Mutations in a nanobody designed against Peptidase M15

The target was Peptidase M15: MSFSPQEFACKCGKCGKGFAEMQPTLLSKLNQARQLAGVPFVITSAYRCEEHNRRVGGTPNSAHLRGYAVDIKIQNSMVAMSMLKAFISAGFNRIGYNSRTKFFHVDCDPSLPQNTFFDY

The starting nanobody, numbered sequentially rather than by an antibody scheme, was: EVQLLESGGGLVQPGGSLRLSCAASGFTFTESTDYWVRQAPGKGPEWVSTIFWDPGLIYYADSVKGRFTISRDNSKNTLYLQMNSLRAEDTAVYYCAKVERKGGRLLSTYRGQGTLVTVSS

A model of the two together, with the target as the first chain:
Amino acid sequence: MSFSPQEFACKCGKCGKGFAEMQPTLLSKLNQARQLAGVPFVITSAYRCEEHNRRVGGTPNSAHLRGYAVDIKIQNSMVAMSMLKAFISAGFNRIGYNSRTKFFHVDCDPSLPQNTFFDY
Amino acid sequence: EVQLLESGGGLVQPGGSLRLSCAASGFTFTESTDYWVRQAPGKGPEWVSTIFWDPGLIYYADSVKGRFTISRDNSKNTLYLQMNSLRAEDTAVYYCAKVERKGGRLLSTYRGQGTLVTVSS
Repeated sequence: MSFSPQEFACKCGKCGKGFAEMQPTLLSKLNQARQLAGVPFVITSAYRCEEHNRRVGGTPNSAHLRGYAVDIKIQNSMVAMSMLKAFISAGFNRIGYNSRTKFFHVDCDPSLPQNTFFDY
Repeated sequence: EVQLLESGGGLVQPGGSLRLSCAASGFTFTESTDYWVRQAPGKGPEWVSTIFWDPGLIYYADSVKGRFTISRDNSKNTLYLQMNSLRAEDTAVYYCAKVERKGGRLLSTYRGQGTLVTVSS
């Protein structure tokens, strides 16, 4: 795997959850996407416990709570294009974009609406 | 109903070895991802090692690679951590955790009460 397991730790600093709570299907797709993109992925959020999800304004049904999602920092518009192509090629079909804080959200949560591109 | 009980902690000199055990009860499914996390005094939790149920992949924190070995015996519902070449910075309360899954879906994470490991000269 091309990621360090600590990159998935809940940012609450208290619960000790993270990598083990991530879904294997997400980890597989994410590793493939990083290889295809050829650029660094800086994970800014992965697993969130319920308390942390509330604190950062996440929805109650967030894919982060179930280990299906990551948020990845966007460095610039050319990197963003490389990432987007890679996410689609790796089989992500739920992609969020936040132009204000410059990140992509990707998830493969089967309990959420599929084939969706959304903005924040 | 699900309980995890850690054992095997204690006082050991630097360079020594300990083997931690985590016995699970009330736990009958085979789709669990198991891990160890430790918490040193005054610090937040630090992930140590994970073993996934499928395909049985094992991962270690960089700080313990080559010194610690995670294993499990599913027939006994027991998770192990063999700790060799112990250092003072390994002093912590060690917790085992089991992530319950069914059909790949995350159901619950269970965590034991911990066992203290002290590495001191």

All structures and outcomes below were predicted rather than measured, and real binding may differ.

The first mutant combined F52I and Y59H in CDR2, and the modelled interface improved over the starting design. The branched I52 lay against target F19, as the phenylalanine had. Y59 had touched target M1, P5 and F19, and the smaller histidine kept P5 and F19 but lost M1. These contacts did not explain the gain, and neither mutation was tested alone. Both were carried forward, making this mutant the reference, the best design so far.

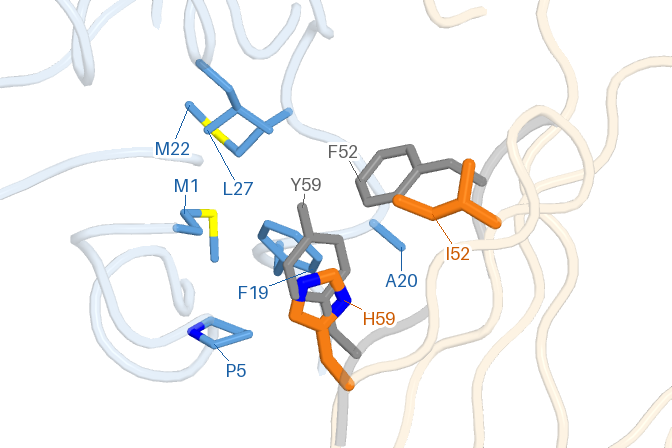
Y59H and F52I are shown near target M1, P5, F19 and A20, with old side chains in gray, new ones in orange and target residues in blue. Here and below, any dashes link polar atoms that lie close in one sampled model; the discussion ignores those that don't recur across predictions.

With H59Y, R105I and L106R, predicted affinity fell sharply. The mutant could not be placed reliably on the target, so its new contacts were unknown. In the reference, H59 lay against target P5 and F19, while in CDR3, R105 grazed target Q23 and L106 rested on target E21 and R66. An arginine at 106 would bring a positive charge close to R66, a possible source of repulsion.

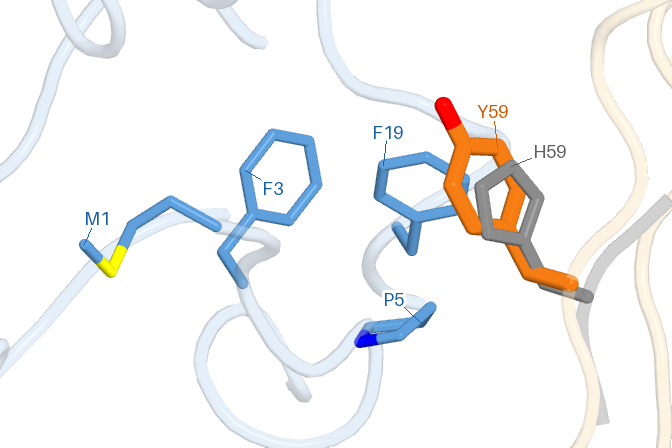
H59Y is shown with target M1, F3, P5 and F19.

The combination of I52V, R101Q, G104H and L106F was predicted to be severely damaging. In the reference, R101 of CDR3 hydrogen bonded to target Q23 and to the backbone of A20 and M22, an arrangement that the shorter, neutral glutamine probably could not reproduce. The other mutations shortened the side chain facing target F19 and added rings near target Q23, E21 and R66. No dependable complex emerged to show which mattered most.

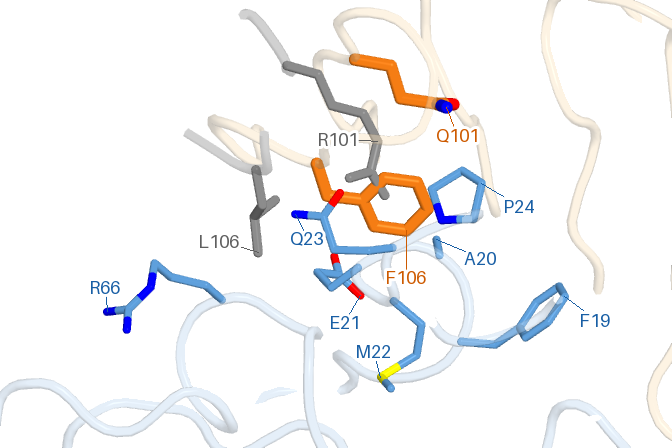
L106F and R101Q are overlaid on the reference pose beside target A20, E21, M22, Q23 and R66.

P55N with H59Y was predicted to be tolerated, without a gain, and the reference was kept. Position 55 of CDR2 had no consistent contact with the target as either proline or asparagine. The restored Y59 touched target P5 and F19 just as histidine did, suggesting that either ring could cover this nonpolar patch.

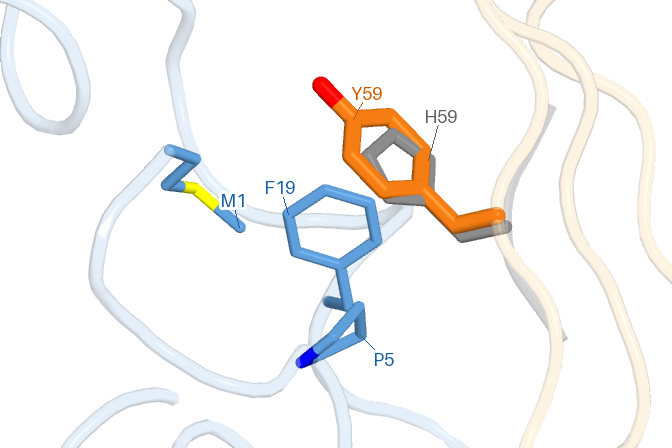
H59Y is shown beside target M1, P5 and F19.

Pairing D54K with H59Y left predicted affinity about level, and neither mutation was adopted. Y59 again met target P5 and F19. Residue 54 of CDR2 did not steadily engage the target before or after, which may be why reversing its charge made so little difference.

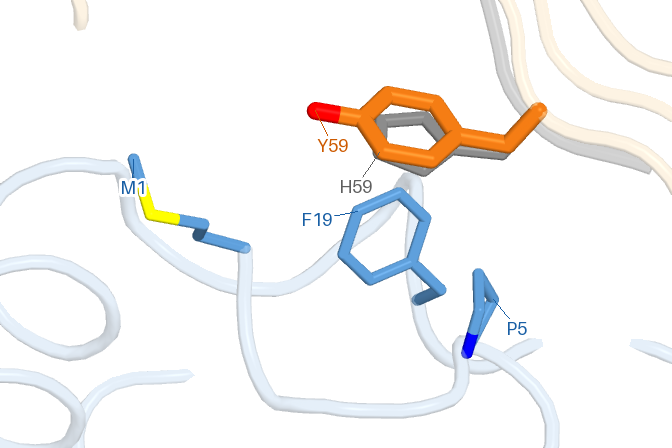
Target M1, P5 and F19 are drawn around the H59Y mutation.

The mutant carrying H59Y and T109W was expected to be a much weaker binder. Because H59Y had been tolerated in the two preceding mutants, T109W was the likelier cause. In the reference, T109 of CDR3 sat against target K17 and E21 and hydrogen bonded to E21. Tryptophan lacks the hydroxyl and is far larger, so it may have both broken that bond and crowded the charged side chains, although no trustworthy pose was available to confirm this.

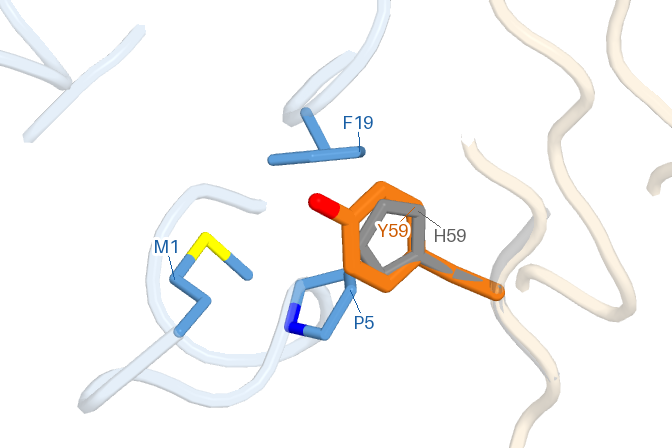
H59Y is superposed on the reference pose with target M1, P5 and F19.

When T33S, T50F and T109Y were introduced together, the modelled interface deteriorated greatly, and the nanobody's position became uncertain. T33 of CDR1 had touched target A20, and T50 of CDR2 had touched target F19. Serine removed a methyl group at 33, while aromatic rings replaced compact threonines at 50 and 109. Tyrosine has a hydroxyl but holds it much farther from the backbone, probably too far out to preserve the bond to target E21. Crowding at either aromatic site was also plausible.

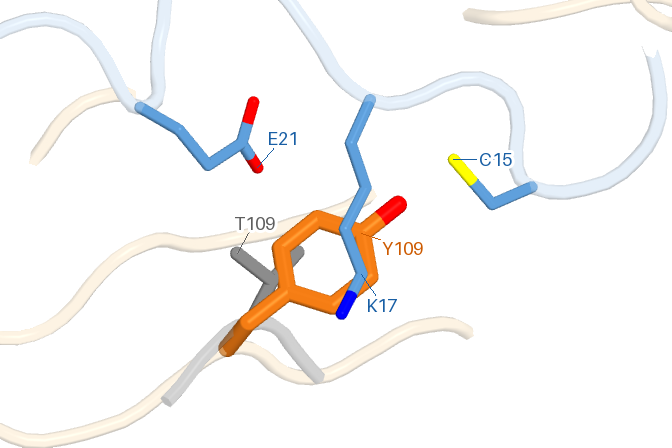
T109Y is overlaid on the reference pose near target C15, K17 and E21.

Y35F, T50Y, R101Y and L106F together produced a steep fall in predicted affinity. In the reference, Y35 of CDR1 lay across target A20 and E21 and hydrogen bonded to E21, a bond that the phenylalanine side chain cannot make. R101Y removed the guanidinium group suited to bonding with the target backbone, and the rings at 50 and 106 added bulk near target F19 and R66. The mutant had no well-defined binding mode, and these effects could not be separated.

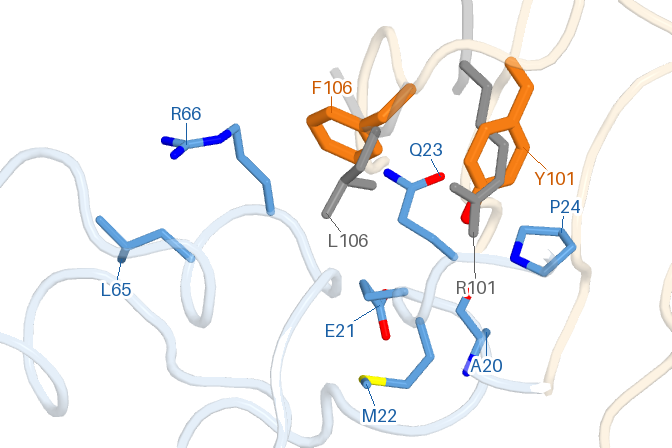
R101Y and L106F are placed on the reference pose with target A20, E21, M22, Q23 and R66.

A set of CDR3 mutations, V99M, R101S, G104Y and R105L, was predicted to be highly damaging. V99 had contacted target A20, whereas G104 and R105 had only brushed target Q23. The replacements could not be located with confidence. Serine is much too short to span the hydrogen bonds made by R101, which offered one explanation, though the larger residues at 99 and 104 may have contributed.

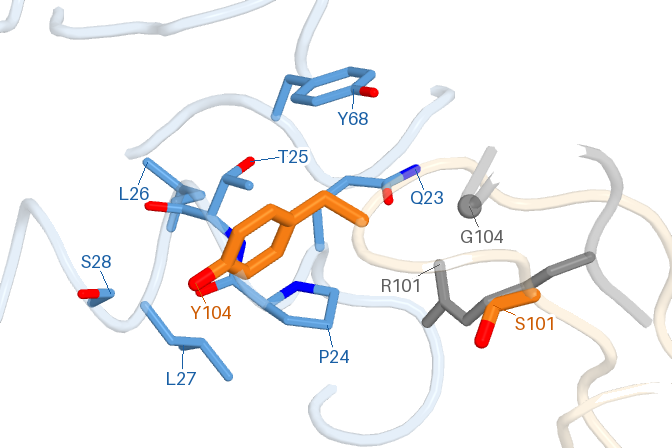
R101S and G104Y are superposed on the reference pose near target Q23, P24, L27 and Y68.

I58T, L106K and L107I gave a mutant expected to bind far more weakly, with no reliable placement on the target. Neither I58 in CDR2 nor L107 in CDR3 had a persistent target contact in the reference, which pointed toward L106K. Leucine can lie against the hydrocarbon portions of target E21 and R66. Lysine, like the arginine tried earlier, may have traded that fit for an unfavorable charge beside R66.

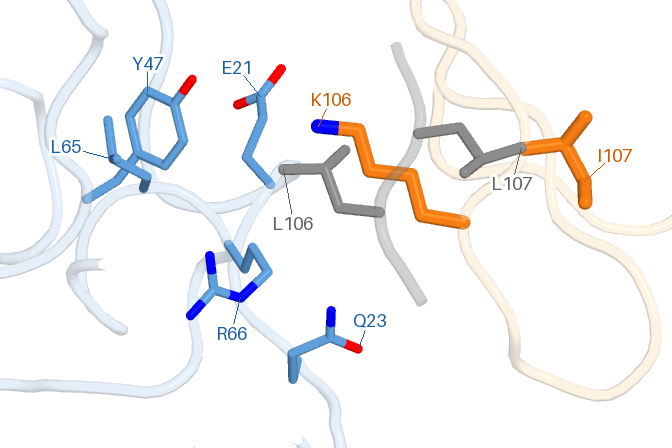
L106K and L107I are laid onto the reference pose beside target E21, Q23, Y47, L65 and R66.

The modelled interface deteriorated severely with Y35V, T50Q, R101K and L106I, and no credible complex was obtained. Valine removed the ring and hydroxyl that had met target A20 and E21, and glutamine put a longer polar group by target F19. The other two mutations were chemically conservative. Even so, lysine cannot spread hydrogen bonds as widely as arginine, and isoleucine branches closer to the backbone than leucine, so either might have added to the loss.

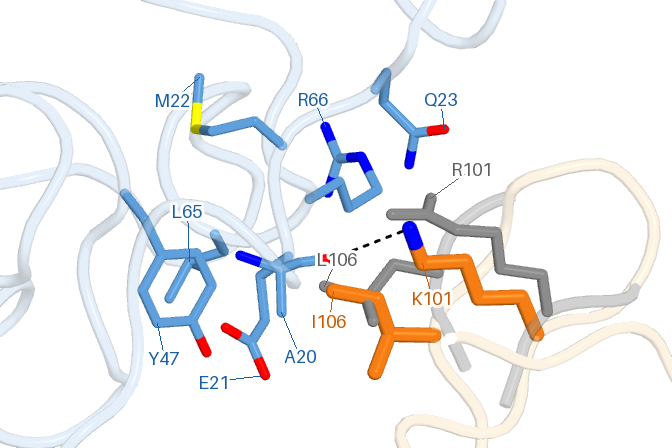
R101K and L106I are shown with target A20, E21, M22, Q23 and R66.

For the double mutant Y35V and R105H, predicted affinity fell far below that of the reference. Its contacts could not be assigned. Since R105 had made only glancing contact with target Q23, the more probable cause was the loss of Y35, whose ring covered target A20 and E21 and whose hydroxyl suited the E21 carboxylate.

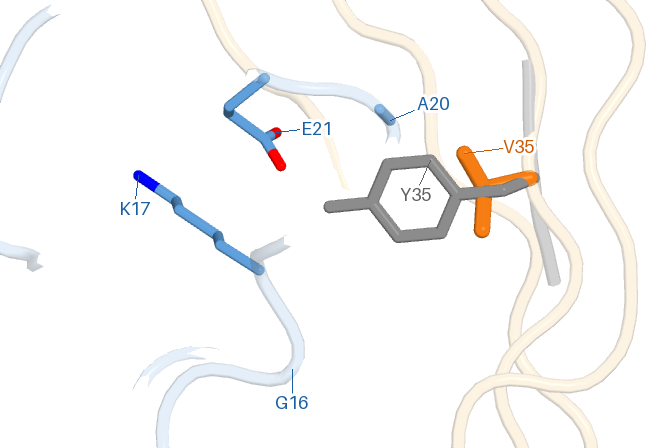
Y35V is shown among target G16, K17, A20 and E21.

S32Y, I52W and R105S were together predicted to be advantageous, and all three passed into a new reference. Where I52 had touched only target F19, tryptophan reached F19, A20, P24 and L27. Its broad indole ring appeared well matched to this nonpolar, helical surface and offered a plausible explanation, although no mutant isolated it. Position 32 of CDR1 remained without a stable contact. Residue 105 exchanged a faint contact with target Q23 for similarly faint ones with target R66, Y68, D109, P110 and S111.

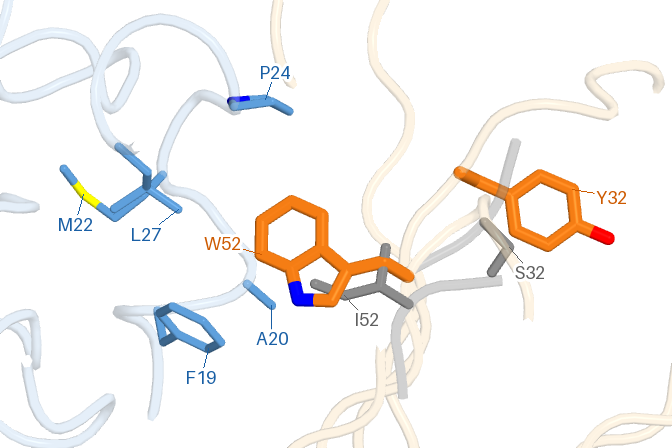
I52W and S32Y are shown with target F19, A20, M22, P24 and L27.

Adding W53G, D54K, P55N and L107I gave a mutant expected to be a stronger binder, and it became the reference. The contacts did not account for this. CDR2 positions 53 to 55 had no steady hold on the target before or after. I107 lost a contact with target E21 that L107 had made in the preceding reference, and nanobody T33 no longer rested on target A20. A change in the flexibility of the loop next to W52 was possible but remained conjecture.

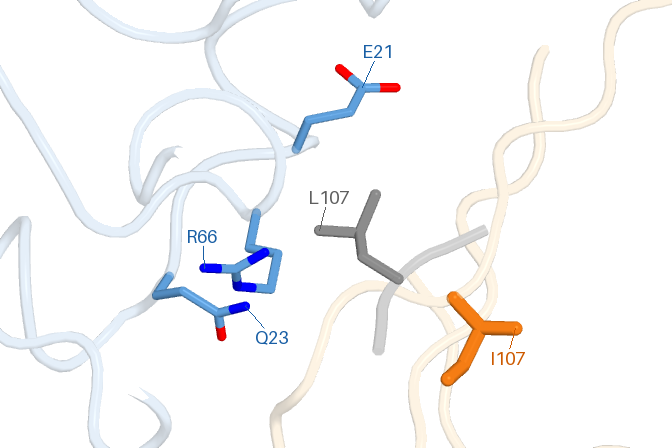
L107I is shown near target E21, Q23 and R66.

With T50A, V99L, R101Q and G104H, predicted affinity fell heavily, and the reference was retained. In that reference, R101 hydrogen bonded to target Q23 and to the backbone of A20, E21 and M22, and the backbone of G104 also bonded to Q23. Glutamine probably could not maintain this network, and replacing the flexible glycine may have distorted the loop. T50A also trimmed the side chain facing target F19, while V99L enlarged the one facing target A20. The mutant's pose was too uncertain to distinguish these effects.

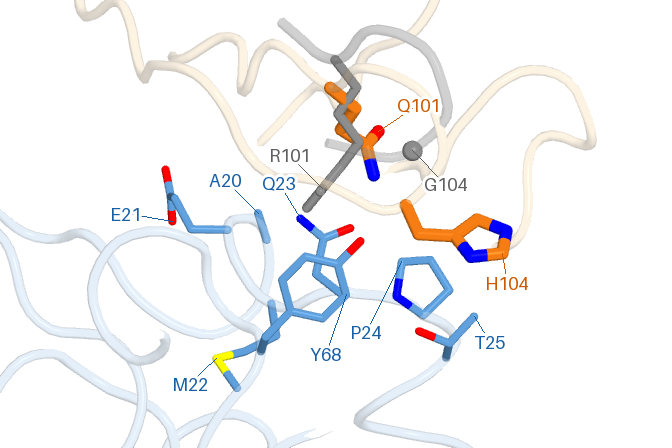
R101Q and G104H are overlaid on the reference pose with target A20, E21, M22 and Q23.

The best design overall carried S32Y, F52W, W53G, D54K, P55N, Y59H, R105S and L107I relative to the start. Its interface was modelled with confidence, and it was expected to be a much stronger binder than the starting nanobody. Its sequence was: EVQLLESGGGLVQPGGSLRLSCAASGFTFTEYTDYWVRQAPGKGPEWVSTIWGKNGLIHYADSVKGRFTISRDNSKNTLYLQMNSLRAEDTAVYYCAKVERKGGSLISTYRGQGTLVTVSS

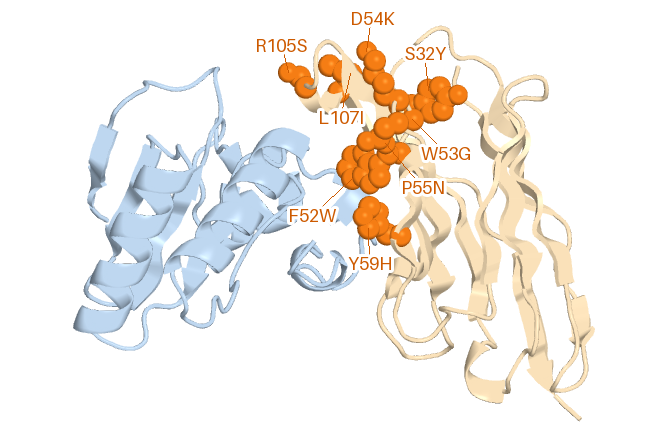
The whole final complex is shown with the target in pale blue, the nanobody in pale orange and side chains that differ from the start as orange spheres.

Taken together, the predictions favored a binder that combined nonpolar coverage around target F19 with hydrogen bonds along target A20 to Q23. On the nonpolar side, they favored a large aromatic residue at nanobody position 52, reaching target P24 and L27, with compact T50 and V99 against target F19 and A20, and either histidine or tyrosine at 59. On the polar side, they favored the hydroxyl-bearing Y35 and T109 for target E21, arginine at 101 for the target backbone and Q23, and glycine at 104 beside Q23. L106 supplied an uncharged surface against target E21 and R66. In the framework, P45 lay against target G13, K14 and G16, and W47 against target P5, Q6 and F19, but neither was varied.

The predictions disfavored mutants that replaced Y35 or R101, put aromatic bulk at 50 or 109, enlarged 99 or 104, or introduced a positive charge or a different shape at 106. Because every mutant carried several mutations, these preferences were inferences from combinations. The most room for change appeared at nanobody positions 32, 53 to 55, 105 and 107, which had little or no contact with the target in the final model.